The target was the calponin-homology (CH) domain of cortexillin-1, an actin-bundling protein from Dictyostelium discoideum. Its site combined a largely nonpolar stretch of loop with the adjoining face of a helix, bordered by charged side chains.

Target sequence: KSSEEGLLLWCKNTTTGYDGVNITSFTKSFRDGLAFLALSHKFEPESFKFQEFEAMDPIARLNAAFDFAEKGLGVPKLLEAEEVMRGTTDERSLVLYTSLFFHAYR

Starting design, a minibinder of 79 residues: MTNEERLKVVQAVNAELTKAADEYSHSKPSGKLTKEERKELLYLFGILFGMVVENIPFFTDEEFEEGIKEVKEFIKSLQ

Folding the sequences together gives this model.
Amino acid sequence: KSSEEGLLLWCKNTTTGYDGVNITSFTKSFRDGLAFLALSHKFEPESFKFQEFEAMDPIARLNAAFDFAEKGLGVPKLLEAEEVMRGTTDERSLVLYTSLFFHAYR
Amino acid sequence: MTNEERLKVVQAVNAELTKAADEYSHSKPSGKLTKEERKELLYLFGILFGMVVENIPFFTDEEFEEGIKEVKEFIKSLQ
Repeated sequence: KSSEEGLLLWCKNTTTGYDGVNITSFTKSFRDGLAFLALSHKFEPESFKFQEFEAMDPIARLNAAFDFAEKGLGVPKLLEAEEVMRGTTDERSLVLYTSLFFHAYR
Repeated sequence: MTNEERLKVVQAVNAELTKAADEYSHSKPSGKLTKEERKELLYLFGILFGMVVENIPFFTDEEFEEGIKEVKEFIKSLQ
């Protein structure tokens, strides 16, 4: 089992219970912004209300998630929301950015 | 150097790179990283990720130290 598969499984398990979030692939499951938002929320659940961001469009969700990850976890803003939403962000960049969440949770 | 010791070094350098990048982005008038800065950071995080995940047992101590040195030199350039 590759480390990328392990990281993906960690993402799926970490976001269990978040409505609309079912992480099954790096290239597909992060495009709408809910997965990154859930990862940011799980770290500090009282910093914002997940449900308030569900109604936003995907670009707004992604940017909010990146902001929260930076403020709460110190994860630098390495991805562009428009590229993620369109599915044009390369898989390795998604894996690397996501791994920063995993390392920060330790 | 054991694999356990290498892992601790990589974890520490990953934390250092993350912190330096965050501080650097906030020190800029724009408050954000350029596209080229993001690409370079992703490359360096890729070096650290590969060391932890797939390659630690196969690296000589010299190869490991060289990769760490590359990341640390970049960290200095942000300061």

On the target, P76 and L78 in the loop lay near the helical residues V95, L96 and L100, with E70, E80, E83, R92 and R106 around them. The binder's second helix covered the nonpolar surface with L41, L42, F45 and F49, and its R38 formed a salt bridge with target E80. Its first helix placed A21 against target P76 and brought D22 and H26 near target E70. Nothing was measured experimentally: all structures and binding outcomes described here were computed.

The first mutant carried F45L/G46M, and its predicted binding deteriorated sharply versus the starting design. Binder F45 had rested against target L78 and L100, while the backbone of G46 had made a hydrogen bond to target R92. The mutant could not be placed reliably on the target, so there were no new contacts to compare. A methionine may have crowded a spot where glycine allowed close approach, but the loss could not be assigned to either swap alone. The starting design was retained.

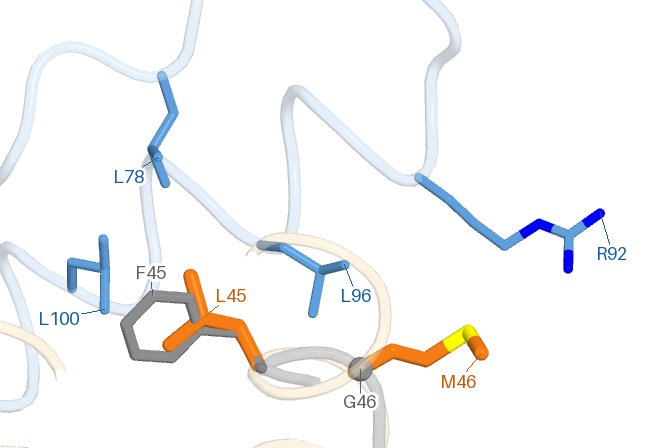
The F45L/G46M swaps, with old side chains in gray, new ones in orange, and target L78, R92, L96 and L100 in blue. Dashes in these pictures mark polar contacts in a single prediction; the text follows the consensus of the predictions, so the two can differ.

Computationally, the binder carrying F45R bound far less favorably than the starting design. Again the complex had no dependable modelled arrangement. Arginine is costly to remove from water, and the nonpolar patch at target L78 and L100 probably offered its charge no compensation. The swap was dropped.

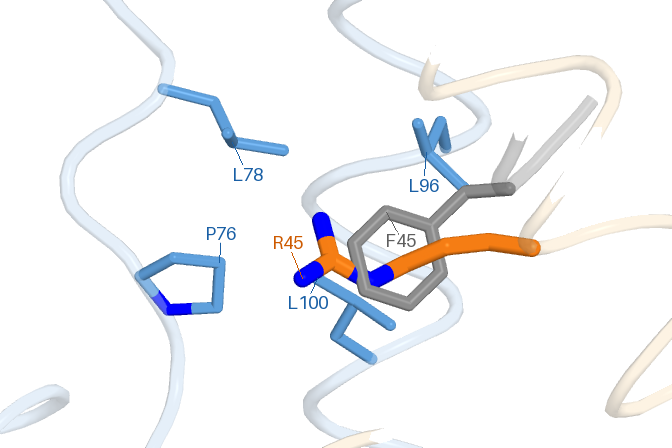
The F45R swap beside target P76, L78, L96 and L100.

Against the starting design, the D22I mutant won by a wide margin on predicted affinity. In the first helix, D22 had held a negative charge close to that of target E70, whereas I22 nestled against target E70, G74 and P76. The swap plausibly relieved repulsion and added nonpolar contact at once. Elsewhere, binder H26 went from leaning on E70 to hydrogen bonding with it, F45 reached target P76, and G46 lost its backbone bond to target R92. This mutant became the best design so far.

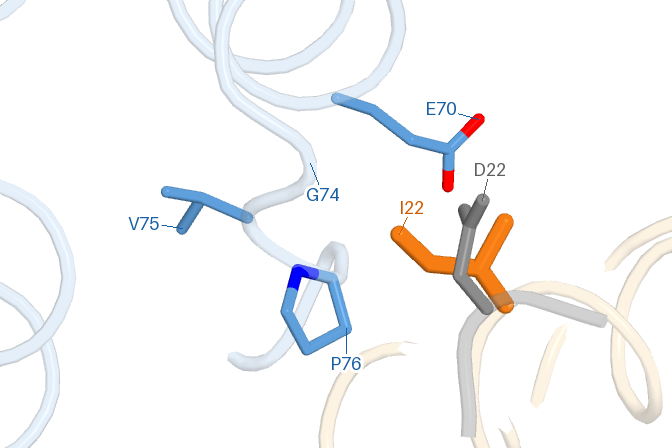
The D22I swap with target E70, G74, V75 and P76.

For N14R, added to that design, the predicted binding outlook was positive. Binder N14, also in the first helix, had touched target H103. The longer arginine kept that contact, formed a hydrogen bond to H103 and extended to target L100. Its hydrocarbon stem and polar tip appeared to suit this meeting of nonpolar and polar surface, and the swap was carried forward.

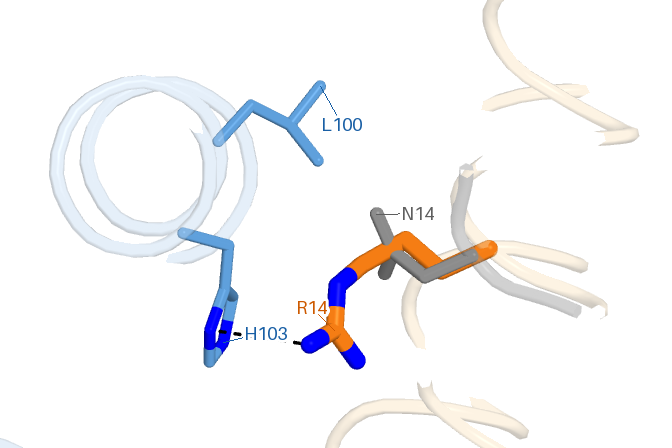
The N14R swap next to target L100 and H103.

With R14K, the modelled complex seemed much more loosely bound than that of the best design so far. Lysine preserved the charge and both the packing and hydrogen bonding with target H103, but no longer lay against L100. Farther away, binder F49 lost target V95, and binder E54 lost its salt bridge to target R92 along with its proximity to the like-charged E4. Positive charge alone was apparently insufficient at position 14, where arginine's reach may have mattered. R14 stayed.

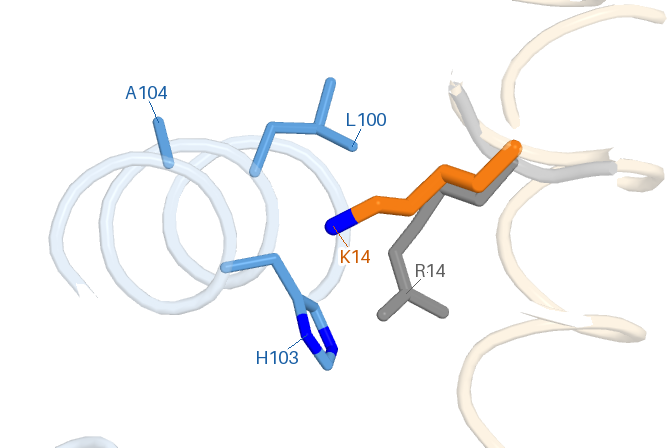
The R14K swap with target L100, H103 and A104.

Predicted binding deteriorated greatly with L42Y, relative to the best design so far. In the second helix, L42 had sat against target L78 and S93. Tyrosine added L79 and L96 to these, and both it and binder R38 hydrogen bonded to the backbone of L78. However, binder F45 parted from target P76, and the bridge from E54 to target R92 disappeared. The richer local contacts did not explain the outcome, although the bulky ring may have disturbed the seating of the helix. Leucine was kept.

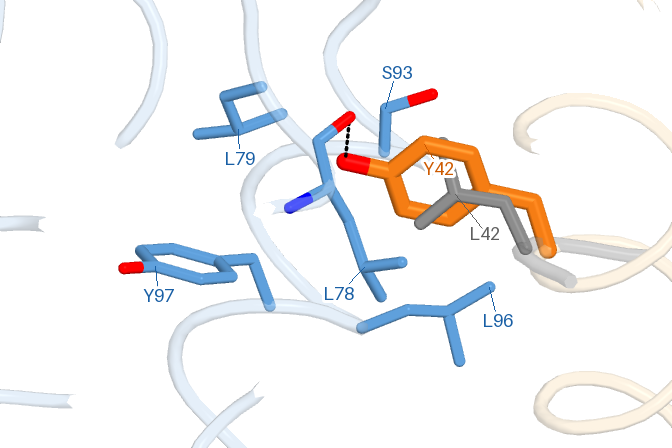
The L42Y swap among target L78, L79, S93, L96 and Y97.

The binder carrying F45Y was computed to bind comparably to the best design so far. Tyrosine maintained the ring's contacts with target L78 and L100, though neither it nor binder A21 now met target P76. The patch seemed to tolerate an added hydroxyl without benefiting from it, and F45 remained.

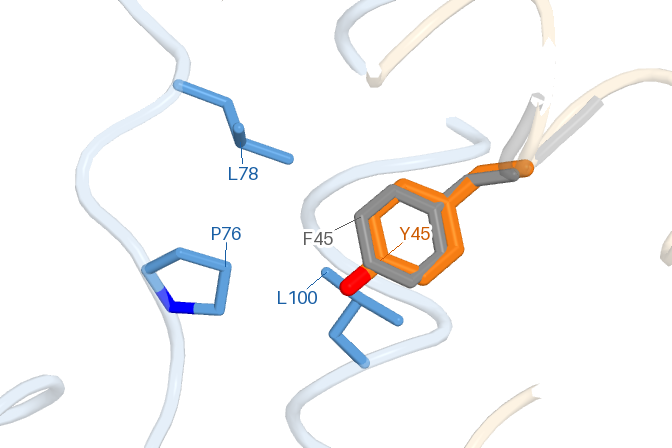
The F45Y swap facing target P76, L78 and L100.

Against the best design so far, the H26F mutant lost on predicted affinity. Binder H26 had hydrogen bonded to target E70, whereas phenylalanine, having no polar side-chain atoms, merely lay against it. Binder G46 regained its backbone bond to target R92, but binder R14, F45 and E54 lost their links to target L100, P76 and R92, respectively. A polar partner probably suited E70 better at this position, and the swap was not kept.

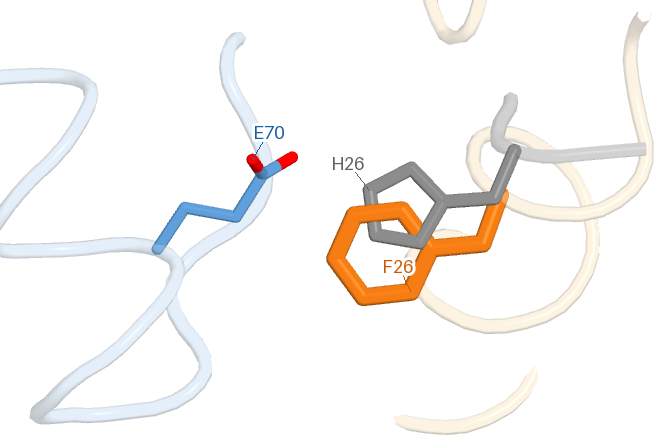
The H26F swap beside target E70.

The computed binding outlook for K35G was about neutral. Binder K35, in the second helix, had formed a salt bridge with target E83, and glycine made no lasting contact in its place. That bridge presumably contributed little, as is common for charge pairs exposed to water. The best design so far was unchanged.

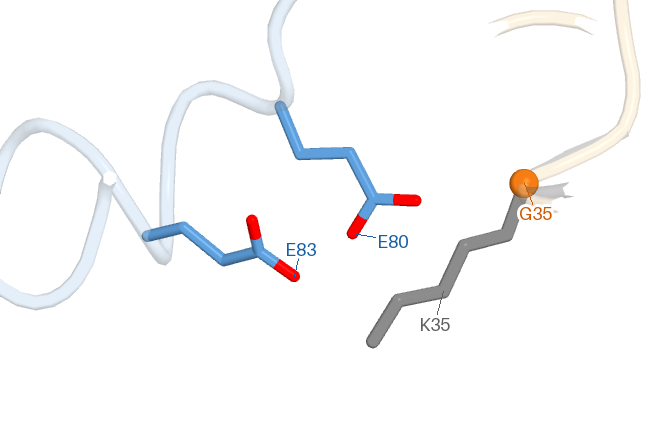
The K35G swap near target E80 and E83.

With F45W, the predicted complex appeared far more loosely bound than that of the best design so far. Phenylalanine had spanned target P76, L78 and L100. Tryptophan retained P76 and L100 but gave up L78, and binder R14 also slipped off L100. The larger ring may have fitted poorly between the target's loop and helix, and it was set aside.

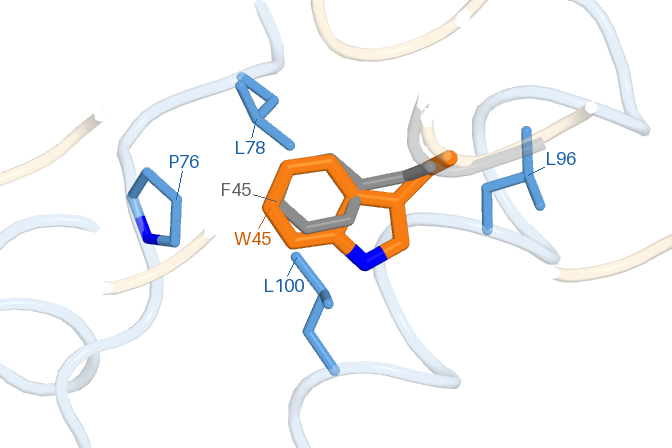
The F45W swap with target P76, L78, L96 and L100.

The V53P swap improved predicted binding over the best design so far. V53, in a binder loop, had touched target S3 and made a backbone hydrogen bond to it, while proline had no persistent contact with the target. The gains lay elsewhere: binder L42 reached target L96, and F49 reached S3. Binder E54 lost both its unfavorable approach to target E4 and its bridge to R92. Because proline restricts the backbone, it may have acted indirectly, shaping the loop so that the second helix settled better. P53 was carried forward with I22 and R14.

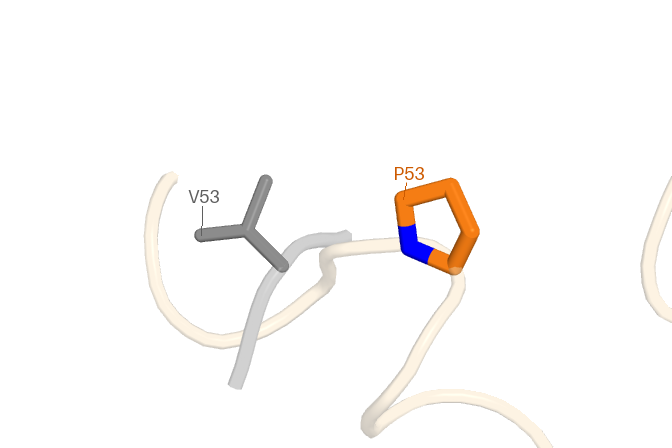
The V53P swap, with the previous binder superimposed on the new pose and no target residue near enough to draw.

Computationally, the L33F mutant bound about as well as this new best design. The binder loop residue L33 had only grazed target K77 and L78, whereas phenylalanine pressed against both and against P76. Binder E54 gained a hydrogen bond to target S3, and K35 lost its bridge to target E83. The extra packing brought no evident net benefit, so L33 was retained.

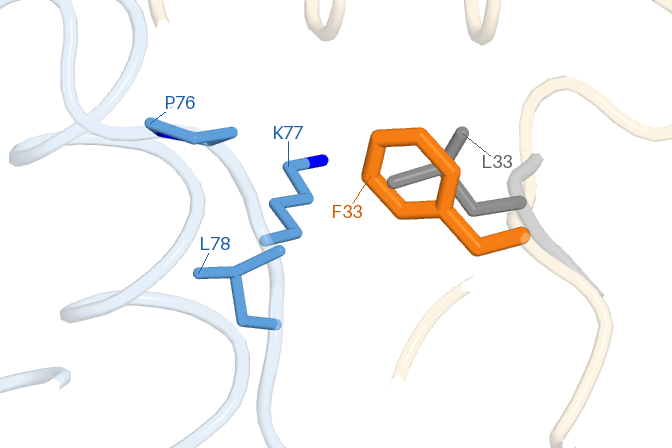
The L33F swap alongside target P76, K77 and L78.

On predicted affinity, the L42Q mutant lost to the best design so far. Leucine's packing against target L78, S93 and L96 gave way to hydrogen bonds with S93 and the backbone of L78. These probably failed to repay the lost nonpolar contact and the cost of stripping water from an amide. The swap was discarded.

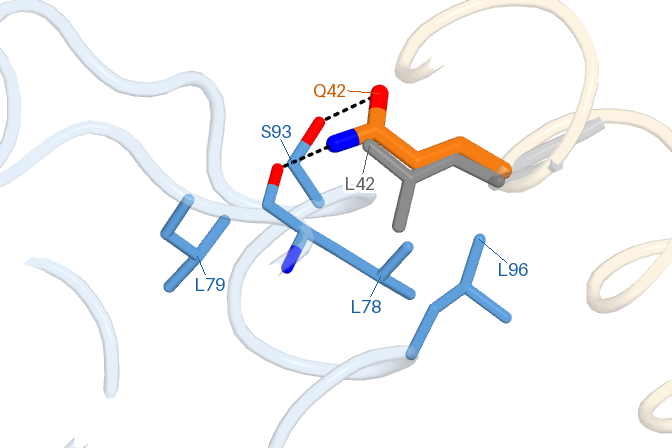
The L42Q swap with target L78, L79, S93 and L96.

For L42A, the predicted binding outlook was strongly negative. Alanine lost target L78 and scarcely reached S93 and L96, probably leaving unfilled the space that leucine had occupied. Together with the tyrosine and glutamine mutants, this suggested that binder position 42 needed both moderate size and nonpolar character. L42 again stayed.

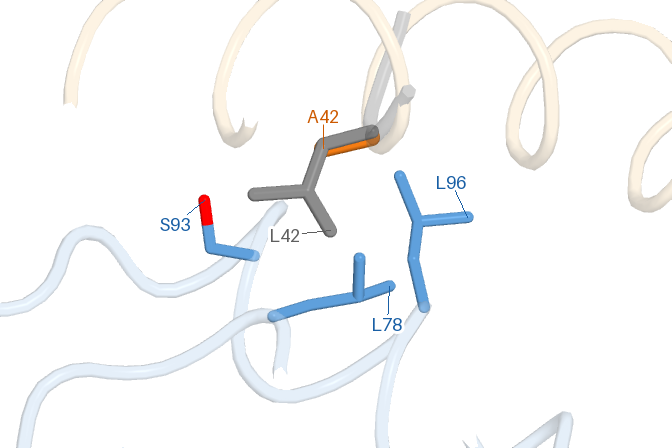
The L42A swap near target L78, S93 and L96.

With F45W, now made in the design containing P53, the modelled complex again seemed much more loosely bound. This time tryptophan touched target P76, L78 and L100 just as phenylalanine had, so the contacts did not account for the decline. Excess bulk was a more consistent interpretation of both tryptophan mutants than the loss of L78, and the swap was rejected.

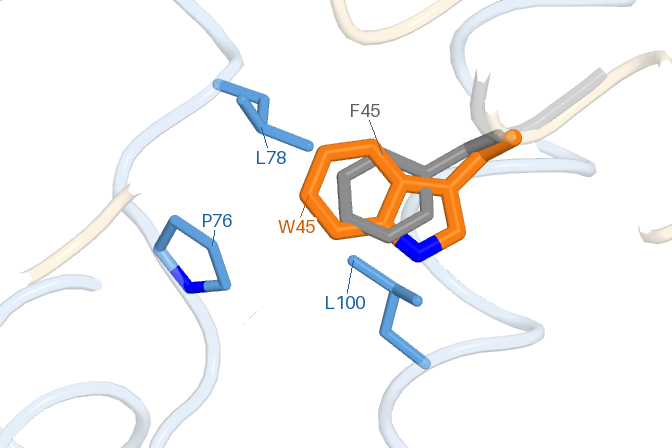
The F45W swap beside target P76, L78 and L100.

When Q11D/F45L was introduced, predicted binding improved over the best design so far. In the first helix, Q11 had made no stable contact, whereas D11 formed a salt bridge with target R106. Binder L45 kept target L100 but relinquished P76 and L78. The new charge pair may have outweighed the reduced packing, or leucine may have fitted comfortably itself; neither swap was tested alone. Leucine was at least tolerated in this setting, which cast suspicion on G46M in the earlier pair without proving it responsible. Both swaps were kept.

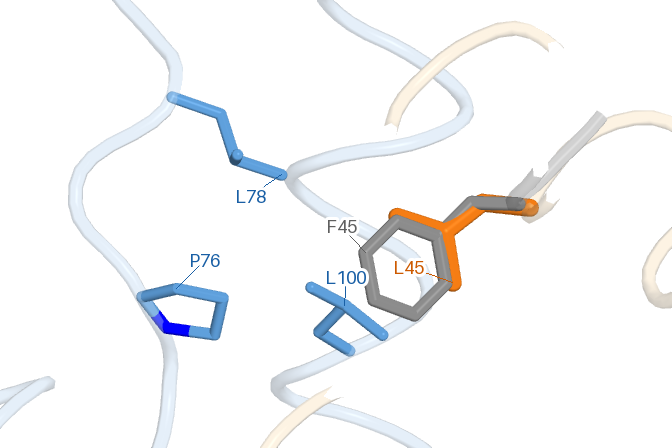
The F45L swap of the Q11D/F45L mutant, with target P76, L78 and L100.

The best design overall therefore carried Q11D/N14R/D22I/F45L/V53P. It was predicted to bind far better than the starting design, and its interface was modelled with confidence.

Final sequence: MTNEERLKVVDAVRAELTKAAIEYSHSKPSGKLTKEERKELLYLLGILFGMVPENIPFFTDEEFEEGIKEVKEFIKSLQ

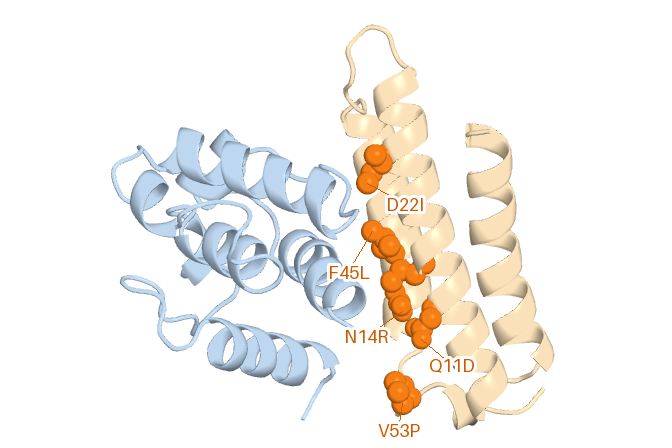
The whole final complex, with the target in pale blue, the binder in pale orange, and side chains that differ from the start as orange spheres.

Taken together, the predictions favored a binder that covered target L78, V95, L96 and L100 with well-fitting nonpolar side chains, supplied by L41, L42, L45 and F49 of the second helix. Position 42 did best with leucine, ahead of smaller, polar or aromatic alternatives. Position 45 accepted phenylalanine, tyrosine or, in the company of D11, leucine. Along the first helix, the favored choices were a nonpolar residue at 22 against target G74 to P76, a hydrogen-bonding histidine at 26 for target E70, and arginine at 14 to span target L100 and H103. An aspartate at 11 facing target R106 was supported only as part of a pair, and proline at 53 seemed to help without a steady contact of its own. Among the other charge pairs, binder R38 with target E80 was present in both the starting and final designs but never tested, while K35 with target E83 appeared dispensable.

The predictions disfavored a negative charge at binder position 22 beside target E70, arginine or tryptophan at 45, lysine in place of R14, phenylalanine in place of H26, and the F45L/G46M combination. They also gave little reason to pursue added contacts for their own sake, since larger rings at 33 and 42 touched more of the target without improving predicted binding.